# An antibody Fv against a DUF357 domain-containing protein

The binder covers a helical surface where charged and polar side chains mingle with methionine, isoleucine, leucine and tyrosine. The target is a DUF357 domain-containing protein from a Candidatus Aenigmatarchaeota archaeon. Every structure and binding outcome here is computed, not measured.

Target sequence: MSTEEKLREEIKKWMKRLEEAVEKTRALNNKGGEFLANIKAYQSDSLHFYQKGDLIRSFEALIWAWAYLEIGKDIGILG

Starting heavy and light chains: VH: QVQLQESGPGLVEPSGTLSLTCAVSGGSISSRDYLTWVRQTPGTGLEWIGEIDSDGNTIYNPSLKSRVTISVDKSKNQFSLKLSSVIAADTAAYYCARLSSDNYLSTYWGQGTLVTVSS VL: DIQMTQSPSSLSASVGDRVSITCRASQNIYDNLNWYQQKPGKAPKLLINAFGLLGSGVPSRVSGSGSGTDFTLTISSLQSEDFATYYCQQSNEDSWTFGQGTKVEIK

The predicted pose of the binder on its target:
Amino acid sequence: MSTEEKLREEIKKWMKRLEEAVEKTRALNNKGGEFLANIKAYQSDSLHFYQKGDLIRSFEALIWAWAYLEIGKDIGILG
Amino acid sequence: QVQLQESGPGLVEPSGTLSLTCAVSGGSISSRDYLTWVRQTPGTGLEWIGEIDSDGNTIYNPSLKSRVTISVDKSKNQFSLKLSSVIAADTAAYYCARLSSDNYLSTYWGQGTLVTVSS
Amino acid sequence: DIQMTQSPSSLSASVGDRVSITCRASQNIYDNLNWYQQKPGKAPKLLINAFGLLGSGVPSRVSGSGSGTDFTLTISSLQSEDFATYYCQQSNEDSWTFGQGTKVEIK
């Protein structure tokens, strides 16, 4: 399996896991609401770039979405 | 709720310029929105025309690229389509659409507007 | 330019039927394929995106499969609201094209 094929599979796998996690997540304050909106925006960016074949930007957006989710939970503004 | 609505002349003379505007309401055009034009004819079905991001970066359908300009005006919460040198084959229902930063599992579409190229 | 060919162009089916629609790309598009549903007088609605995720409000009886050049949309138990025209759309790179559509009609 080529590096490109592996990257496509990783993006799809982690996006599906992210969507499942986001469904279970709620904003605990106004700043959490901003984080959640930004997570959803990065999910949309990831899809857009994925469809364009820009896997680097697609993966970057996916990583940013995960980072916002994990940081938001760690600092207590997402639950 | 975000809504999109196309507007513009429904009749354009051959060799003229088709010009449409899509007004976005219920939400602002953001830096992560991708704004799209699609048209539909009975003969060719659905055809993607192009897209623009909020910074004005465009990607066009190669078959239309030489005649298409898509632009965005964030201050008016609108984006537009110009198609120059129109011919009868450009007669179609024109839709605007948005892949939104707030819901990547759906696209927001306008109602569509029919544009006829005829003398 | 990447051409998308759908099959069949139309089909007749009854509520409860399992239906499948195929889409073939003229070259490898990996898994960069979206499926749309359109009812008369309405804009298309997203059914399945390139990640293989169902669009908002799309029931689980709708599924997609395939990669490369051959793709299938399946509705496992057709309901009255599923009678519509279905389009595949390749989204590989900067050359986006739609299939010609498949009309699903009530028998």

Numbering runs sequentially along each chain. Each mutant is built on and compared with the baseline, the best design so far.

## Heavy L105I + light F51P + light S91A

Is predicted binding gained or reduced with these swaps? Greatly reduced. In the baseline, light Phe51 nestles against target Ile11, Met15, Ser46, Leu47 and Tyr50, light Ser91 hydrogen-bonds to target Gln51, and heavy Leu105 grazes target Glu19. The mutant cannot be placed reliably. Losing the ring and hydroxyl could both hurt.

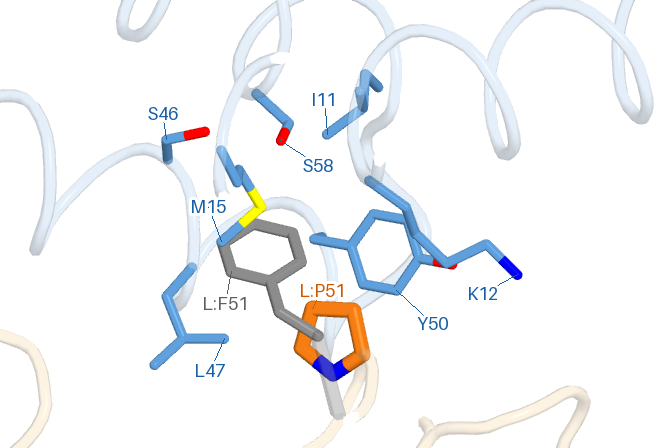
Light F51P near target Ile11, Met15, Leu47 and Tyr50, with the old side chain gray, the new one orange and target residues blue. Each close-up shows one of several predicted models, with close polar atoms joined by dashes; the discussion ignores those that don't recur across predictions.

## Light F51A

Does light F51A leave predicted binding unchanged? No, it falls sharply, and no dependable pose emerges. This lone CDR-L2 swap shows that the ring matters, probably because alanine's methyl cannot cover the largely hydrophobic patch beneath it.

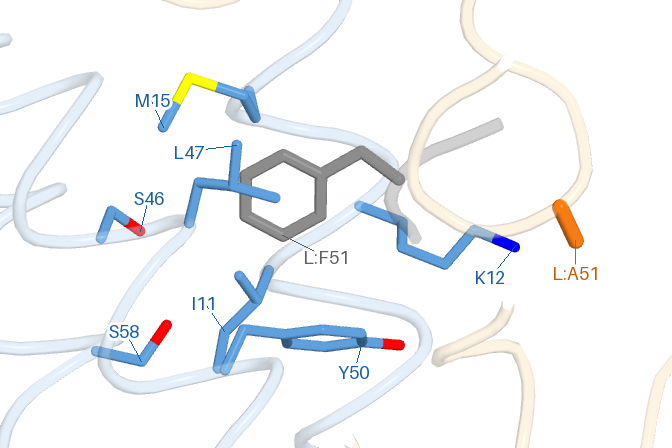
Light F51A laid onto the baseline pose, near target Ile11, Met15, Leu47 and Tyr50.

## Heavy S100T + light D31E + light F51N

Do these swaps make the modelled binder stick better? No, far worse, leaving its placement uncertain. Polar asparagine seems a poor substitute for light Phe51. Lengthening light Asp31 may also disturb its salt bridge to target Lys12 and hydrogen bond to target Tyr50, while threonine adds branching where heavy Ser100 makes a backbone hydrogen bond with target Ser44.

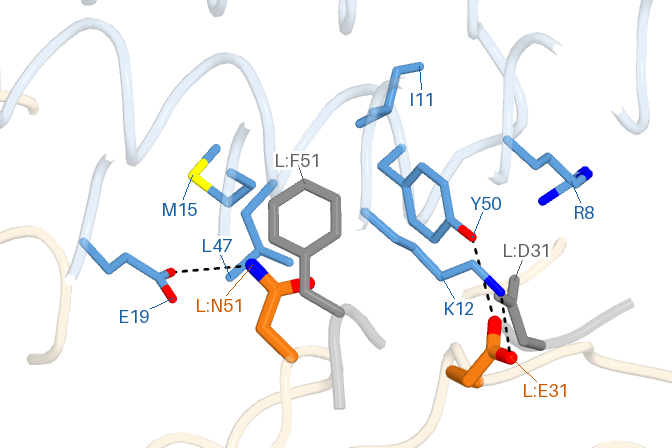
Light F51N + light D31E near target Arg8, Lys12, Met15 and Tyr50.

## Heavy R32L + heavy L105F + light S91Y

Is the effect on predicted affinity positive, negative or null? Strongly negative, with no trustworthy pose. Leucine cannot reproduce heavy Arg32's salt bridge to target Asp45 or hydrogen bond to target Asn38. The new rings might also crowd target Glu19 and Gln51, so the cause remains unresolved.

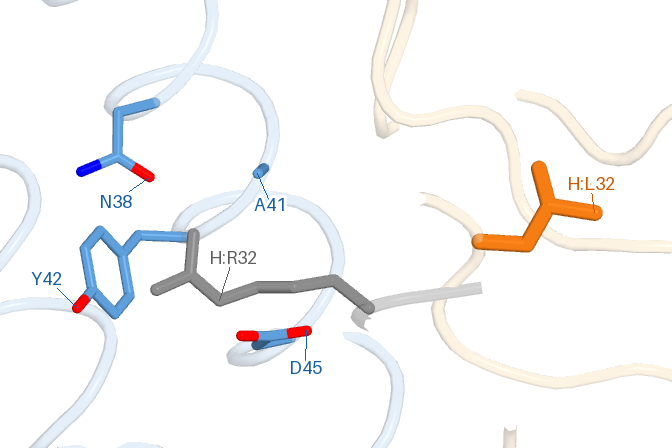
Heavy R32L laid onto the baseline pose, near target Asn38, Ala41 and Asp45.

## Heavy Y104F

How would you characterise the outcome of heavy Y104F? Improved predicted binding, making this the new baseline. In CDR-H3, Tyr104 hydrogen-bonds to target Glu19 and Gln43. Phenylalanine gives up those bonds, stays against target Gln43, Ser44 and Leu47, and adds packing with target Met15 and Glu19. The site apparently values the ring above the hydroxyl, which is costly to strip of water.

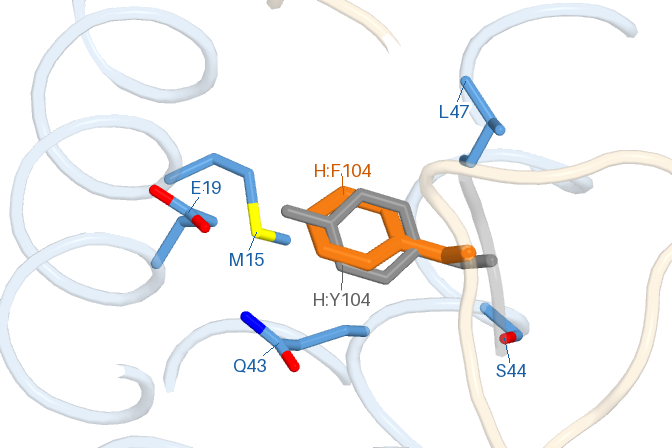
Heavy Y104F among target Met15, Glu19, Gln43, Ser44 and Leu47.

## Heavy R32Q + heavy S101I + light A50F

Is computed binding gained or lost here? Much is lost, and the pose becomes unreliable. Glutamine lacks the charge that pairs heavy Arg32 with target Asp45. Bulky replacements for heavy Ser101, beside target Ser44, and light Ala50, against target Gln51, may also obstruct a close fit.

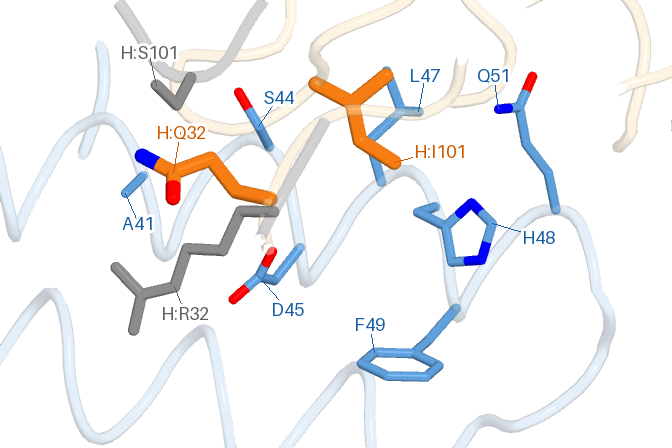
Heavy R32Q + heavy S101I laid onto the baseline pose, near target Ala41, Ser44 and Asp45.

## Heavy F104Y + light N34G + light L53N

Does predicted binding stay unchanged with this trio? No, it drops steeply. Light Gly34 loses asparagine's hydrogen bond to target Gln51, and light Asn53 trades leucine's packing against target Lys16 for a hydrogen bond to target Glu19. Heavy Tyr104 keeps most ring contacts but reverses a favorable swap. New hydrogen bonds elsewhere evidently do not compensate.

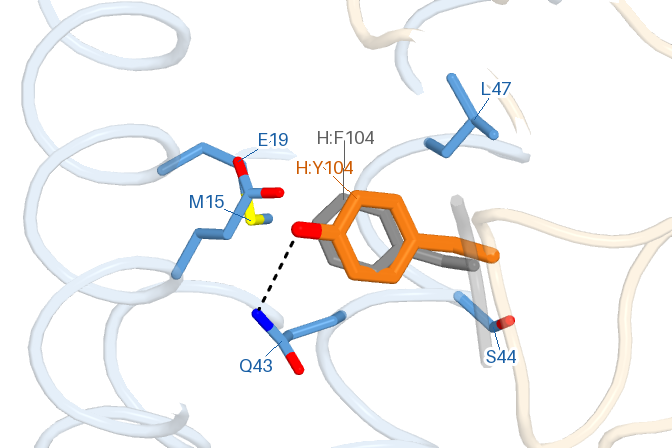
Heavy F104Y among target Met15, Glu19, Gln43, Ser44 and Leu47.

## Light D31L + light A50P + light F51I

Is this mutant expected to hold the target better? No, much worse, and it has no convincing pose. Leucine cannot form light Asp31's salt bridges to target Arg8 and Lys12. Proline may distort CDR-L2 beside target Gln51, and isoleucine lacks light Phe51's flat face. Their separate effects are unknown.

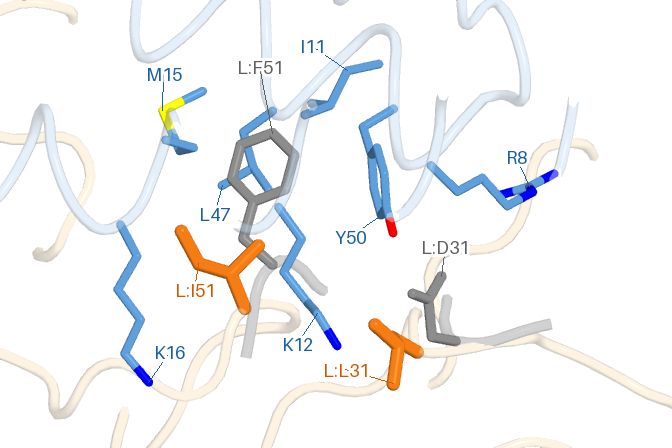
Light F51I + light D31L near target Arg8, Lys12, Met15 and Tyr50.

## Light F51S

Is the modelled effect of light F51S positive, negative or null? Strongly negative, again without a reliable placement. Like alanine, small serine presumably leaves the patch around target Met15, Leu47 and Tyr50 uncovered.

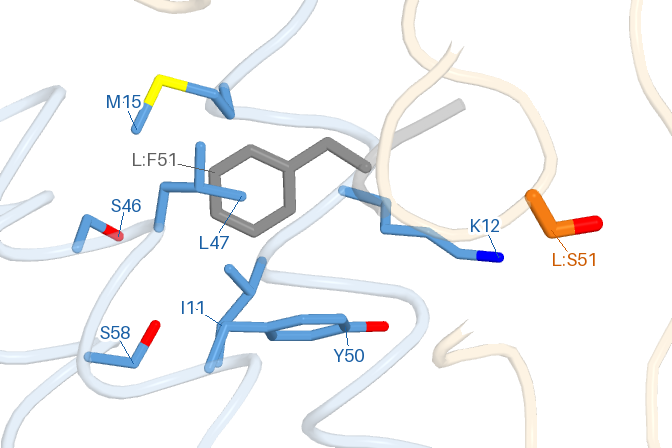
Light F51S laid onto the baseline pose, near target Ile11, Met15, Leu47 and Tyr50.

## Light D94N

What binding outcome is predicted for light D94N? About the same, so the baseline stays. In CDR-L3, Asp94 only brushes target Lys52, and asparagine makes no lasting contact. This peripheral charge seems to contribute little.

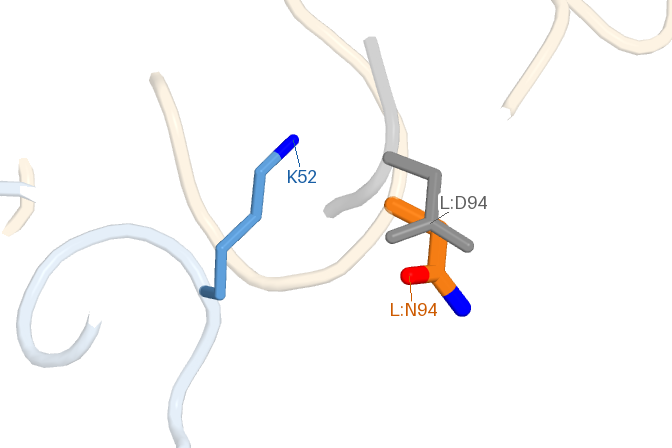
Light D94N near target Lys52.

## Heavy L99E + light Y30E + light E93P

Is predicted binding gained or reduced by this combination? Gained, and it becomes the baseline. Light Glu30 keeps tyrosine's packing against target Arg8 and adds a salt bridge, despite the like charge of target Glu4 nearby. Heavy Glu99 just reaches target His48 and Gln51, where leucine made no steady contact. Light Pro93 keeps only glutamate's slight touch on target Lys52, and light Ser91 lets go of target Gln51. The added charges may help, but no swap is isolated.

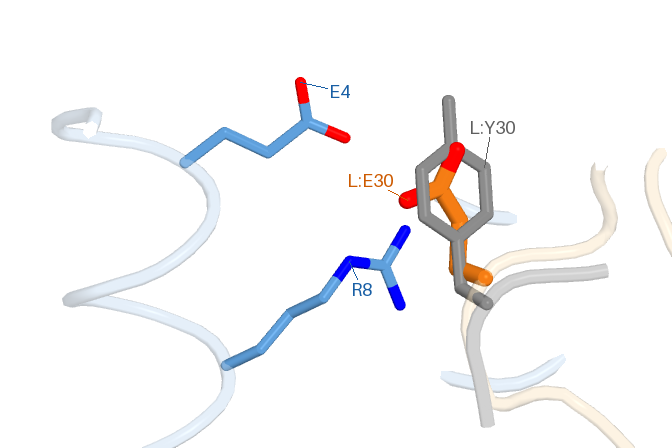
Light Y30E near target Glu4 and Arg8.

## Heavy S30T

Does heavy S30T leave computed binding unchanged? Yes, roughly, and it is not kept. Neither serine nor threonine at this CDR-H1 position steadily contacts the target.

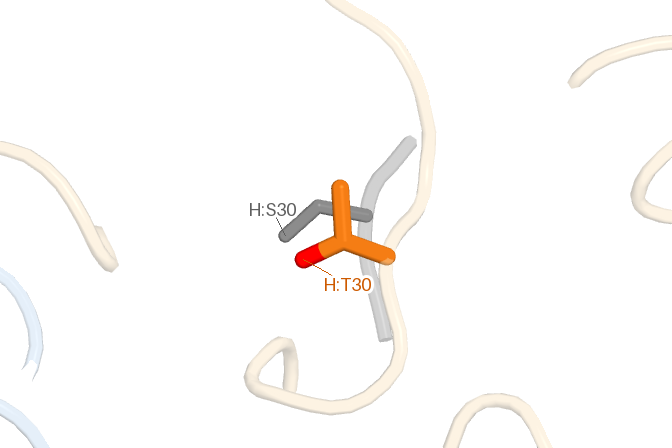
Heavy S30T, with no target residue close enough to draw.

## Heavy S30T + light E30K + light W96T

Do these swaps help the modelled binder stick? Yes, and the baseline takes all three. Light Lys30 exchanges the salt bridge with target Arg8 for one with target Glu4, still lying against Arg8 despite their like charges. Heavy position 30 and light position 96 have no steady target contact before or after. Heavy S30T alone is neutral, which points toward the light swaps or the combination, but the contacts do not clearly explain the gain.

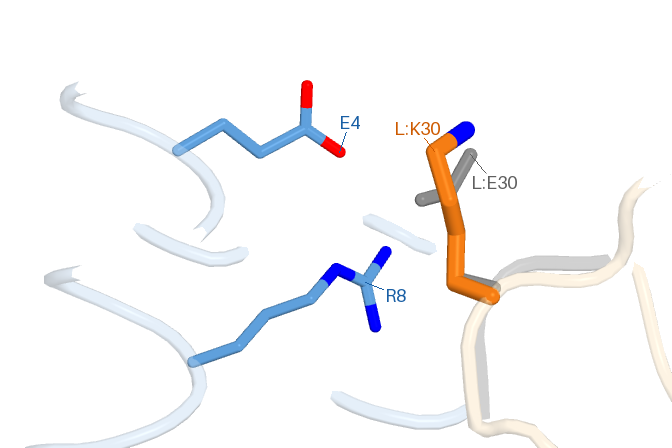
Light E30K near target Glu4 and Arg8.

## Heavy Y34F + heavy L105I + light N49D

Is the effect on expected affinity positive, negative or null? Strongly negative. Heavy Phe34 keeps tyrosine's contact with target His48 and adds target Phe49. However, heavy Ile105 loses leucine's contact with target Glu19, and heavy Phe104 parts from target Ser44 and Leu47. In the framework, light Asp49 still meets target Leu47, placing a possibly unfavorable charge against a hydrophobic side chain.

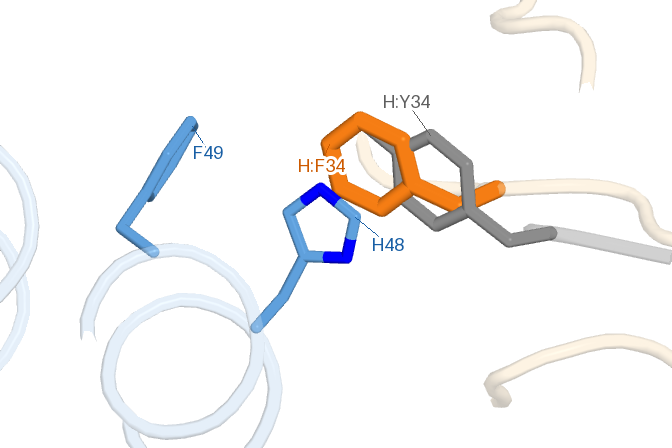
Heavy Y34F near target His48 and Phe49.

## Heavy Y34Q + heavy N103T + light N49D

How does this mutant fare in the predictions? Binding is impaired. Heavy Gln34 only skims target His48 and Lys52, where tyrosine lies firmly against His48. Heavy Thr103, like asparagine, grazes target Ser44. Hydrogen bonds from heavy Arg32 to target Asn38 and heavy Glu99 to target His48 disappear. Light Asp49, still against target Leu47, appears in both this weakened mutant and the preceding one, making it a suspect without proof.

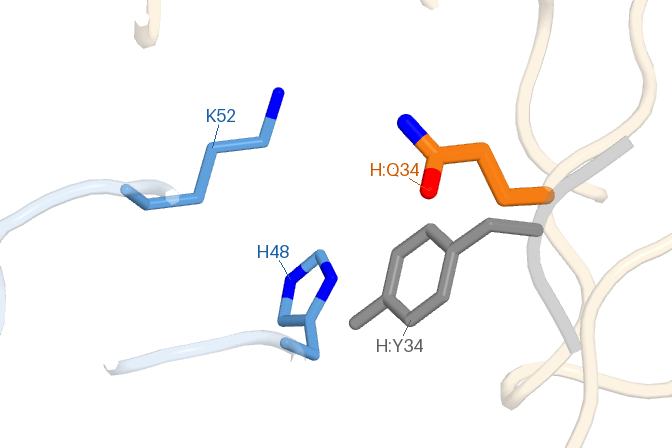
Heavy Y34Q near target His48 and Lys52.

## Light F51L

Is predicted binding gained or reduced with light F51L? Reduced, though less severely than with alanine or serine. Leucine retains target Lys12, Met15, Leu47 and Tyr50 but misses Ile11 and Ser46. Hydrophobicity seems to do part of the job, with the ring's breadth supplying the rest.

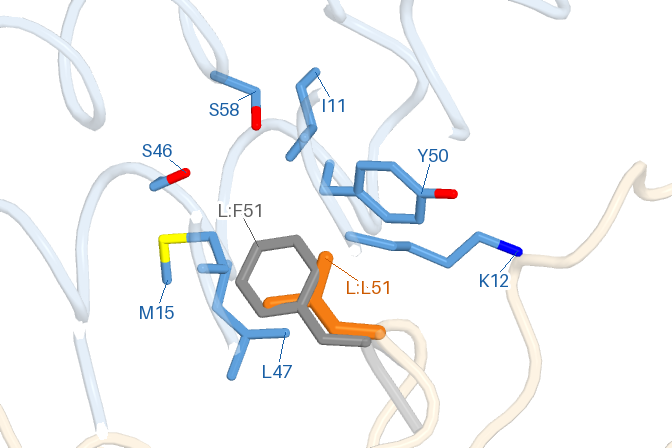
Light F51L among target Ile11, Met15, Ser46, Leu47 and Tyr50.

## What this target wants from a binder

The best design carries heavy S30T + L99E + Y104F and light Y30K + E93P + W96T. It has a confidently modelled interface and far better predicted binding than the start.

Final heavy and light chains: VH: QVQLQESGPGLVEPSGTLSLTCAVSGGSITSRDYLTWVRQTPGTGLEWIGEIDSDGNTIYNPSLKSRVTISVDKSKNQFSLKLSSVIAADTAAYYCARESSDNFLSTYWGQGTLVTVSS VL: DIQMTQSPSSLSASVGDRVSITCRASQNIKDNLNWYQQKPGKAPKLLINAFGLLGSGVPSRVSGSGSGTDFTLTISSLQSEDFATYYCQQSNPDSTTFGQGTKVEIK

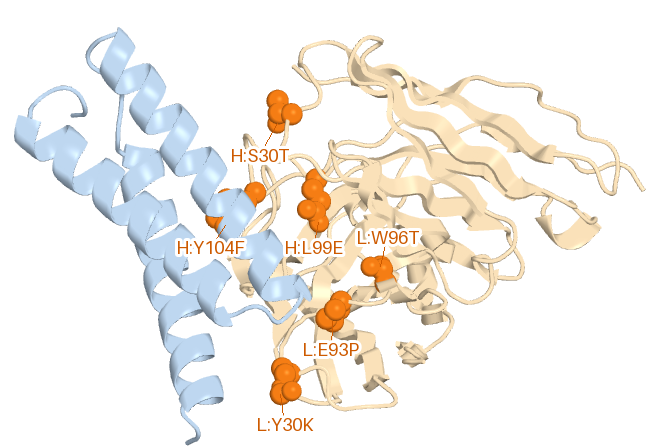
The final complex, with the target pale blue, the binder pale orange and side chains that differ from the start as orange spheres.

The predictions most clearly favor phenylalanines at light 51 and heavy 104, flanking target Met15 and Leu47. They disfavor smaller side chains at the first and a ring hydroxyl at the second.

Less certainly, since these positions change only alongside others, they favor keeping heavy Arg32 opposite target Asp45, light Asp31 opposite target Arg8 and Lys12, light Asn34 at target Gln51, and heavy Tyr34 and Glu99 at target His48. Light position 30 accepts either charge, pairing with target Glu4 or Arg8.

The models suggest avoiding added bulk or proline at light Ala50, added bulk at light Ser91, and a charge at light Asn49. Conservative swaps at heavy 30 and light 94 make little predicted difference.